The starting design is a nanobody set against the largely helical surface of an archaeal PadR family transcriptional regulator.

Target sequence: MLEEKRRGGMRFVILDILRDEELHGYGIAEKIEKIYGIEKPSSGLIYPILSKLKDEGLVEVCRRGDRDKKIYHITEKGLRYLEEHREELNDVKNILHNLGEFHRLGGHELMDTMHYLLKQMDEMSDEKKRRISEAIKEFTKKLRFIIDFSDINE

Starting nanobody: QVQLQESGGGLVQAGGSLRLSCAASGSNIRFYSMGWYRQAPGKQRELVAHSLISGRTIYADSVKGRFTISRDNAKNTVYLQMNSLKPEDTAVYYCNAYVSSDDSGGYDYWGQGTQVTVSS

This is the structural model for those sequences.
């Protein structure tokens, strides 16, 4: 659901980046990482979208760079299309900025820790699992309290 | 961050000409892709013309050959020369500034708009 909106909206983000830059697919992925503060989109995501945008006439190859890499720029049709979908672009940009902010708040390390927990699960005792359950409940409560109430006690 | 103020709109008869101006402040227009968009009442905002940082200019098919976007860096101002005006060009015209720099967060900047009305 969130992942589908982010994945389906990536075409608008790619067009948005190409509004004033001529880039190959890796350069586009780097720009997304830098602007939004998120993990670089994979080549498996970026290049199929670029191919489809090119087939639709929304972008075109303007030159070939080193190692025969295609360099893209936006077309008039692409710029017009992007403006017609401005709300969808803004929605996905908001999602990406919020995800980047979450990562800056320590979300990256939190997710790494959750992945590590999952990898260790089958070797954990029932007592360790119980203590982890208590920690998760306490953490969730703390976060919900902070989210629902201002830290500023006036 | 850049602030944009449009001027030069008004009422004009079909076939006439008008020049819109977009004065920028707070930053230099040379760092932005600058554009003009328009919105008629009850319709979606649409592209008119864009002058990219690269020097490339892009025009909507409906205005190509009639409208010209240009820059005056000394005055920090972007212009839209509109010739052979038609009633369907009636809209509020908005100036836009954009750059995909990570320093800007990829935000668009918009002016308040200037009304252009073309009578038949």
């Amino acid at each position: 659901m969130l992942e589908e909106k982010r994945r389906g909206g990536m075409r608008f983000v790619i067009l948005d980046i190409l509004r004033d830059e001529e880039l190959h697919g890796y350069g586009i992925a780097e720009k997304i990482e830098k602007i939004y503060g998120i993990e670089k989109p994979s080549s498996g995501l970026i290049y199929p979208i670029l191919s489809k945008l090119k087939d639709e006439g929304l972008v075109e190859v303007c030159r070939r760079g080193d190692r025969d890499k295609k360099i893209y720029h936006i077309t008039e049709k692409g710029l017009r299309y992007l403006e017609e979908h401005r709300e969808e672009l803004n929605d996905v940009k908001n999602i990406l900025h919020n995800l980047g902010e979450f990562h800056r708040l320590g979300g990256h390390e939190l997710m790494d820790t959750m992945h590590y927990l999952l990898k260790q699960m089958d070797e954990m005792s029932d007592e360790k699992k119980r203590r982890i359950s208590e920690a998760i409940k306490e953490f969730t409560k703390k976060l919900r309290f902070i989210i629902d109430f201002s830290d500023i006690n006036e | 961050q850049v602030q944009l103020q449009e001027s030069g709109g008004g009422l004009v008869q079909a076939g006439g000409s008008l020049r819109l101006s977009c004065a920028a402040s707070g930053s230099n227009i040379r760092f932005y892709s600058m554009g003009w968009y328009r919105q008629a009442p009850g319709k979606q905002r649409e592209l008119v013309a864009h002058s990219l940082i690269s020097g490339r200019t892009i025009y909507a098919d409906s205005v190509k050959g009639r409208f010209t976007i240009s820059r005056d860096n000394a005055k920090n101002t972007v212009y839209l020369q509109m010739n052979s005006l038609k009633p369907e060009d009636t809209a509020v015209y908005y100036c836009n500034a954009y750059v995909s720099s990570d320093d800007s967060g990829g935000y668009d900047y918009w002016g308040q708009g200037t009304q252009v009305t073309v009578s038949s």

Numbering is sequential along each chain and follows no antibody scheme. All structures and binding effects described here are computed predictions, not measurements.

The binder's framework residues Y37 and R45 meet target E83, while L47 joins H50 and I58 of CDR2 around target L79. In CDR3, Y98 lies across target D16, R19 and D20, S100 hydrogen-bonds to target D20 and E21, and D108 forms salt bridges with target R19 and R86.

## Trial 1

Relative to the starting design, S100D/D103E/G105S is predicted to bind far worse. No reliable pose emerges, but the new carboxylate at binder position 100 may be repelled by target D20 and E21, the serine's former partners.

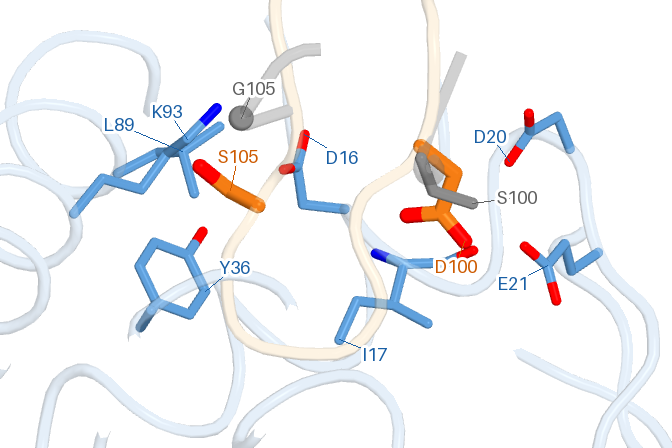
S100D/G105S overlaid on the earlier pose near target D20, E21 and Y36, with old side chains gray, new ones orange and target residues blue. Dashes in these pictures mark polar contacts in a single prediction; the description keeps to bonds found in a majority of the models.

## Trial 2

S33A/D103G/G105N makes the nanobody a better predicted binder. In CDR1, A33 rests against target D20, which serine only grazed. Binder N105 reaches target H97, and position 103 still has no steady partner. Nearby, binder H50 gains a hydrogen bond to the backbone of target R19, and binder L52 meets target D20. A closer fit here may explain the gain, though no single edit can be credited. This variant becomes the running best.

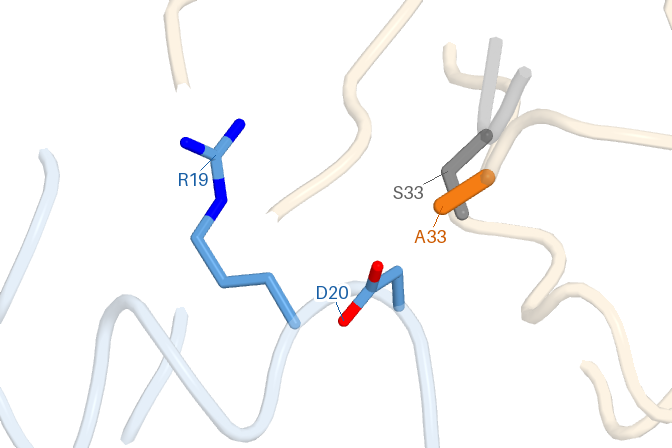
S33A beside target R19 and D20.

## Trial 3

With S54T/R56G/S100Y/G106R, binding is expected to be severely compromised. The four original residues hydrogen-bond to the target, at sites including E22, H73, D20 and K93. The variant cannot be placed reliably, so disruption of these bonds is only an inference.

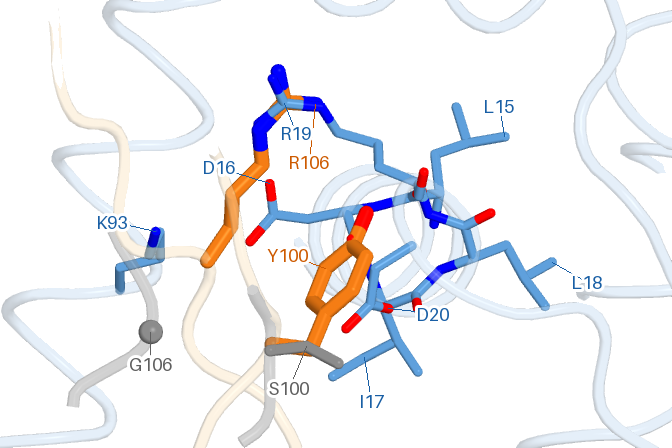
S100Y/G106R overlaid on the earlier pose near target D16, D20 and K93.

## Trial 4

Relative to the running best, I53R/Y98L/D102P/N105G is predicted to bind better. In CDR2, R53 keeps its backbone hydrogen bond to target D20 and adds salt bridges to D20 and E21, matching positive charge to an acidic patch. Binder R56 shifts from target H73 and I74 to pair with E22. Binder L98 still covers target R19 and D20 but gives up D16.

Further along CDR3, P102 leans on target K34. Binder position 105 leaves target H97, and G103 and the restored G105 form backbone hydrogen bonds with target K34 and I35. Charge pairing and loop shape may both contribute. This variant is carried forward as the running best.

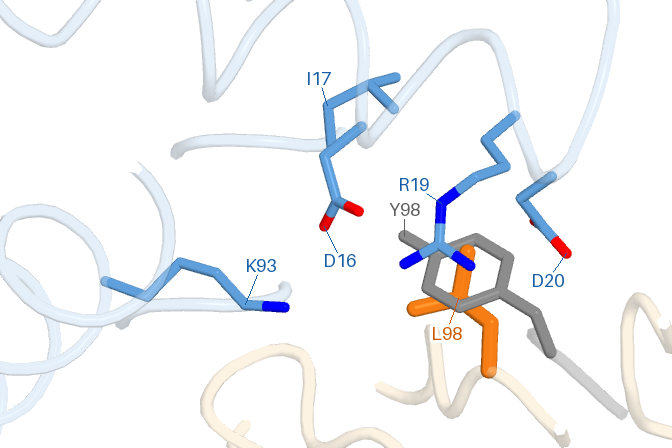
Y98L beside target D16, R19 and D20.

## Trial 5

L52I/Y59F/N96R/D108S makes predicted binding far weaker. The two CDR2 edits preserve their contacts, but binder S108 loses the aspartate's salt bridges to target R19, R86 and K93. Binder R96 pairs with target E83, yet replaces a hydrogen bond to target R19 with a nearby like charge. Both changes plausibly suit this basic patch poorly.

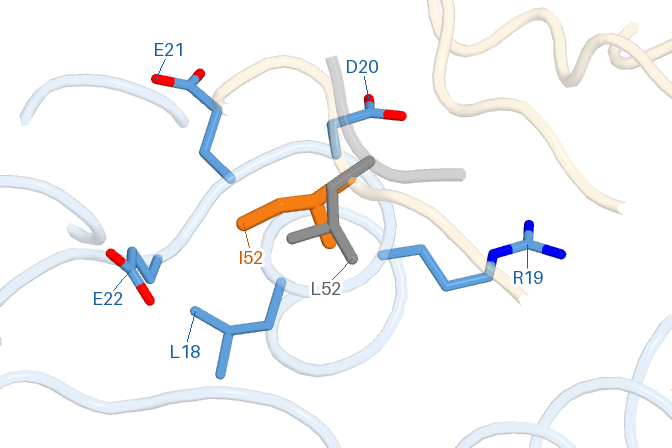
L52I beside target D20, E21 and E22.

## Trial 6

If I58W/L98K/S101W/G105Y were adopted, modelled binding would suffer greatly. Without a dependable pose the cause is uncertain. Binder K98 would bring positive charge toward target R19, and three new aromatic side chains could crowd the interface.

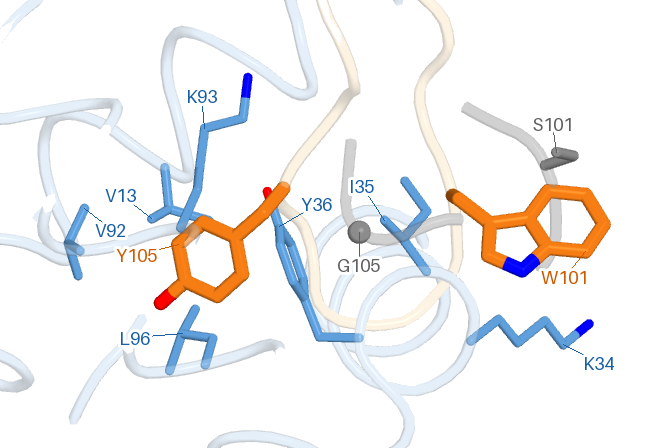
S101W/G105Y overlaid on the earlier pose near target K34, I35 and Y36.

## Trial 7

Against the running best, A33K/P102W/G105Q is computed to bind far worse, with no trustworthy pose. Each edit enlarges a side chain, and the two in CDR3 may disturb the turn lying along target K34 and I35.

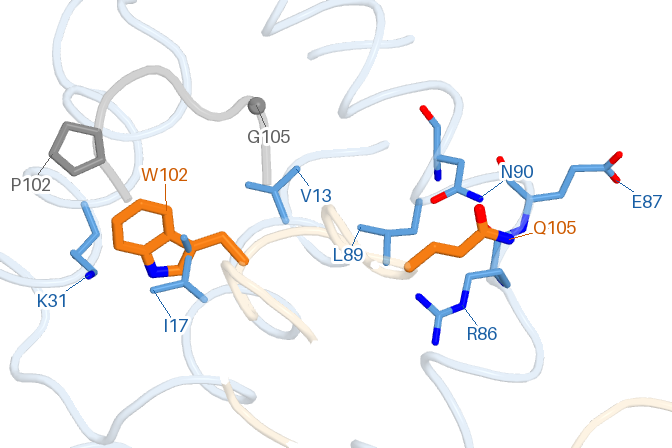
P102W/G105Q overlaid on the earlier pose near target I17, K31 and L89.

## Trial 8

A33D/S100I/S101V leaves the nanobody a much poorer predicted binder, and its placement is unresolved. Binder I100 lacks the hydroxyl that bonded to target D20, and binder D33 may repel that same aspartate.

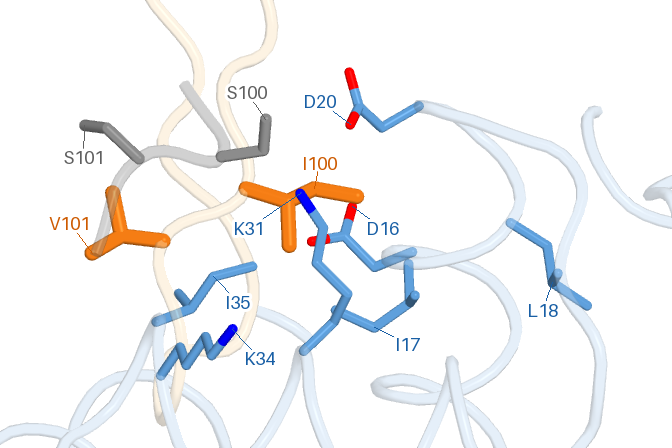
S100I/S101V overlaid on the earlier pose near target D20, K31 and I35.

## Trial 9

With L98F/P102Y/G103D, binding is expected to weaken. Binder F98 adds contact with target D16, and Y102 stays on target K34, but binder D103 loses the backbone bonds to target K34 and I35. Binder R53 also loses its backbone bond to target D20. Glycine at 103 may permit a loop shape that aspartate resists.

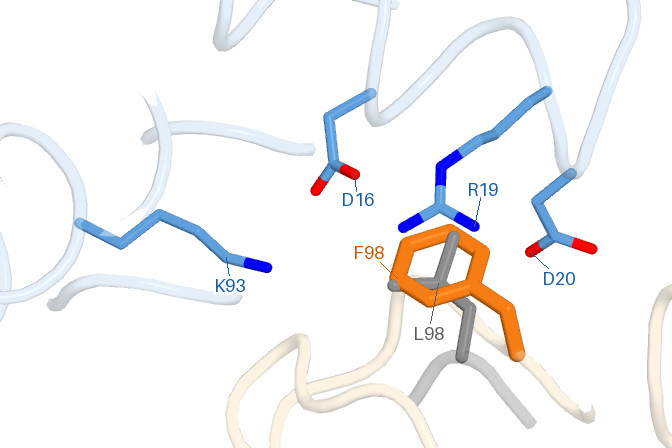
L98F beside target D16, R19 and D20.

## Trial 10

Relative to the running best, R53G/S100P/S101G/G105I is predicted to bind far worse. Binder G53 forfeits the salt bridges to target D20 and E21, P100 the hydrogen bond to target D20, and I105 the backbone bond to target I35. Losing polar contacts in both loops likely explains the drop.

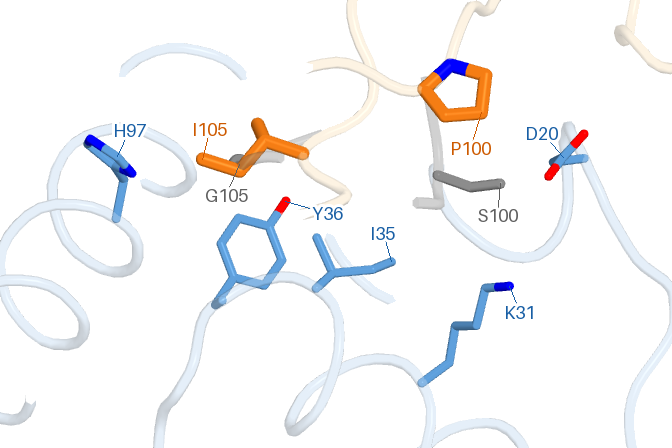
S100P/G105I beside target D20, I35 and H97.

## Trial 11

A33S/R53S/P102S makes computed binding much weaker. Binder S33 gains hydrogen bonds to target R19 and D20, but S53 and S102 merely brush target D20 and K34, respectively. The new bonds apparently cannot make up for the arginine's salt bridges and the proline's packing.

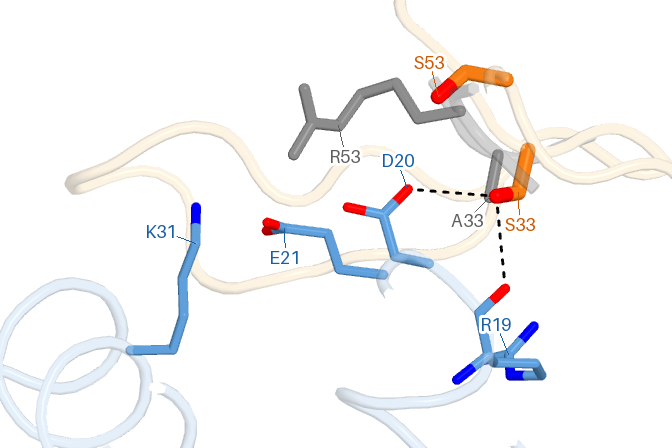
A33S/R53S beside target R19, D20 and E21.

## Trial 12

If R56A/P102W/G103V/G105N were adopted, predicted binding would fall sharply. Binder A56 cannot form the salt bridge to target E22, and the three edited CDR3 residues release target K34 and I35. The bulkier loop seems unable to follow the helix closely.

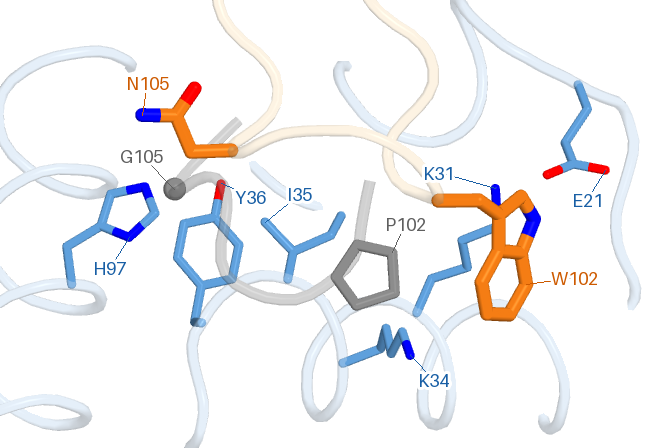
P102W/G105N with target K34, I35 and H97.

## Trial 13

Compared with the running best, R53I/L98F/S100T/P102Y is modelled to bind worse. Binder T100 keeps a hydrogen bond to target D20 and also reaches I17, K31 and I35. However, binder I53 lacks the arginine's salt bridges, and G103 loses its backbone bond to target K34. The added packing appears not to offset these polar losses.

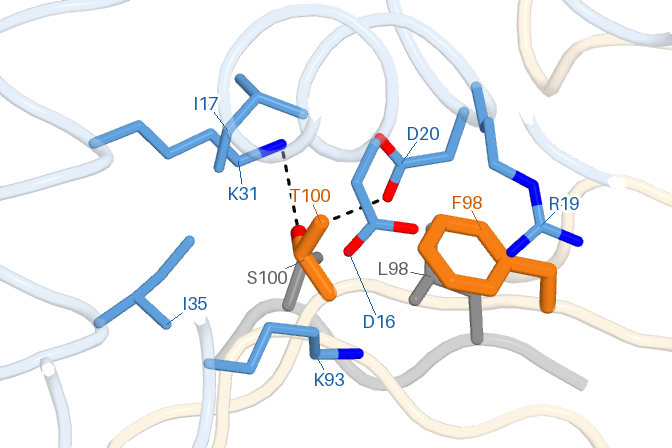
L98F/S100T beside target D16, D20 and K31.

## Trial 14

H50T/L98E/G105W greatly reduces predicted binding and yields no credible pose. Binder T50 may be too short to bond to the backbone of target R19, E98 would put an acid near target D20, and W105 could obstruct the approach to target I35.

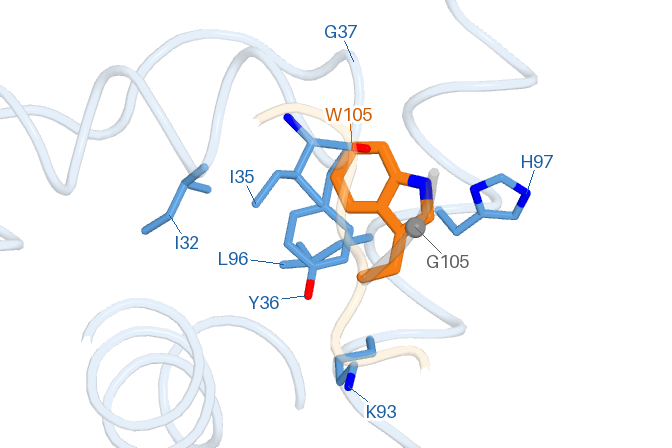
G105W overlaid on the earlier pose near target I35, Y36 and H97.

## Trial 15

With R53T/L98Y/S100H/G106N, binding is expected to be heavily impaired. Binder Y98 and H100 both gain hydrogen bonds to target D16, and N106 still bonds to target K93. Binder T53, though, has no salt bridges, and N96 and Y37 lose contacts with target R19 and E83. These losses may outweigh the gains.

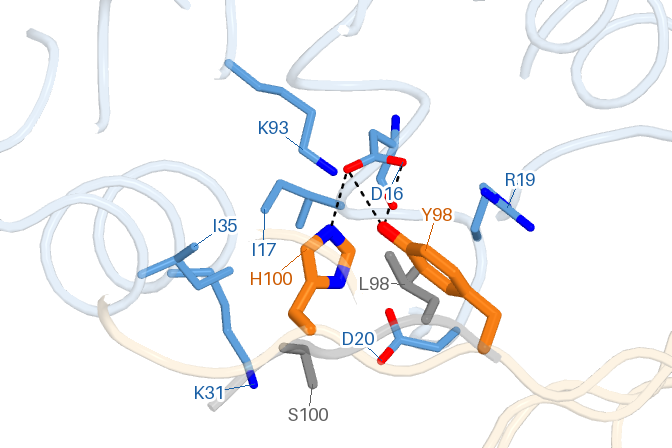
L98Y/S100H beside target D16, D20 and I35.

## Trial 16

Against the running best, G103Y/G106Y/D108T is predicted to bind far worse. The pose is too uncertain to interpret, but the binder gives up two glycines that bond through their backbones, along with the charge that pairs with target R19, R86 and K93.

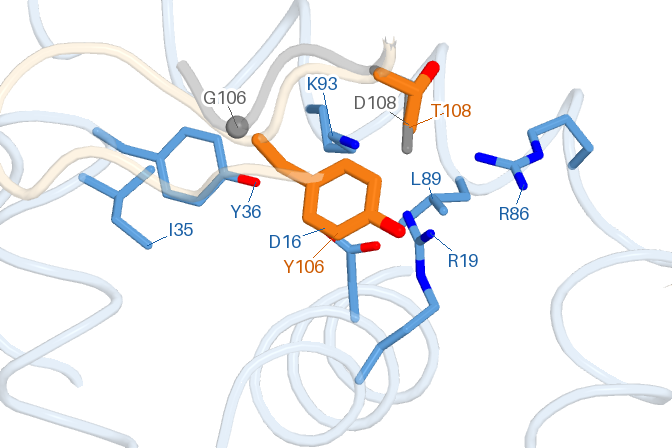
G106Y/D108T overlaid on the earlier pose near target R19, R86 and K93.

## Trial 17

R53N/N96Q/S100W/G105L makes modelled binding far poorer, with no settled pose. The replaced residues make polar contacts with target R19, D20, E21 and I35, which lost charge and added bulk could disrupt.

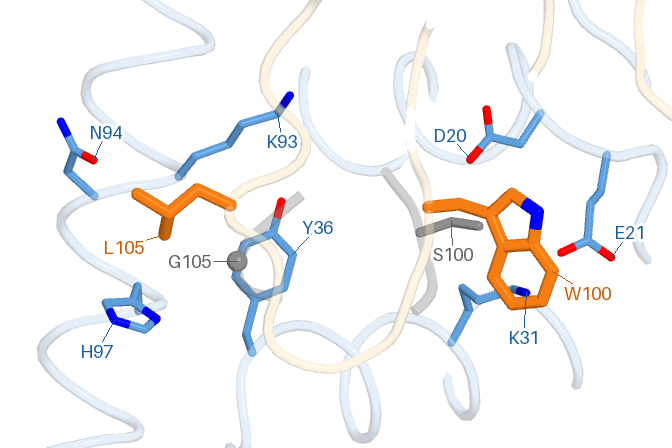
S100W/G105L with target D20, Y36 and H97.

## The resulting design

The overall best design comes from trial 4. It carries S33A/I53R/Y98L/D102P/D103G, has a confidently modelled interface, and is predicted to bind far better than the start.

Final sequence: QVQLQESGGGLVQAGGSLRLSCAASGSNIRFYAMGWYRQAPGKQRELVAHSLRSGRTIYADSVKGRFTISRDNAKNTVYLQMNSLKPEDTAVYYCNALVSSPGSGGYDYWGQGTQVTVSS

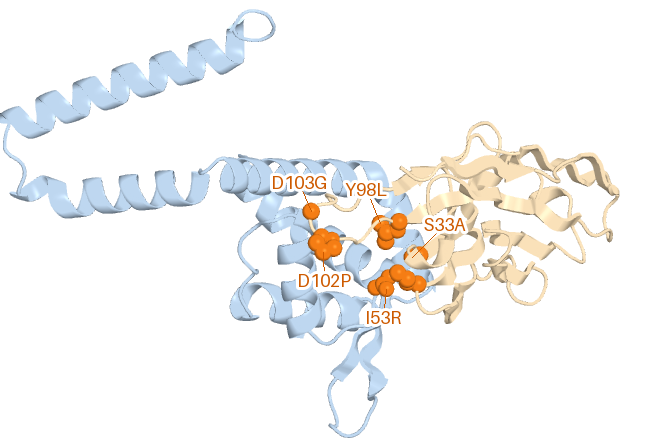
The final complex, with the target pale blue, the binder pale orange and side chains that differ from the start as orange spheres.

## What the target favors

Because the edits come in groups, preferences at single positions are inferences. The predictions favor a binder that matches two charged patches: R53 and R56 against the target's acidic D20, E21 and E22, and D108 against its basic R19, R86 and K93. Around target R19 and D20, they favor hydrogen bonds from binder H50, N96 and a small S100, with leucines at 52 and 98 for packing.

At the CDR3 tip, they favor P102 with glycines at 103 and 105, which appear to let the backbone bond to target K34 and I35, and G106 beside target K93. Binder Y37, R45, L47 and I58 complete the interface around target L79 and E83.

The predictions disfavor variants that remove the paired charges, place acids near target D20, or load position 100 or the CDR3 glycines with bulky side chains, even when new contacts form elsewhere.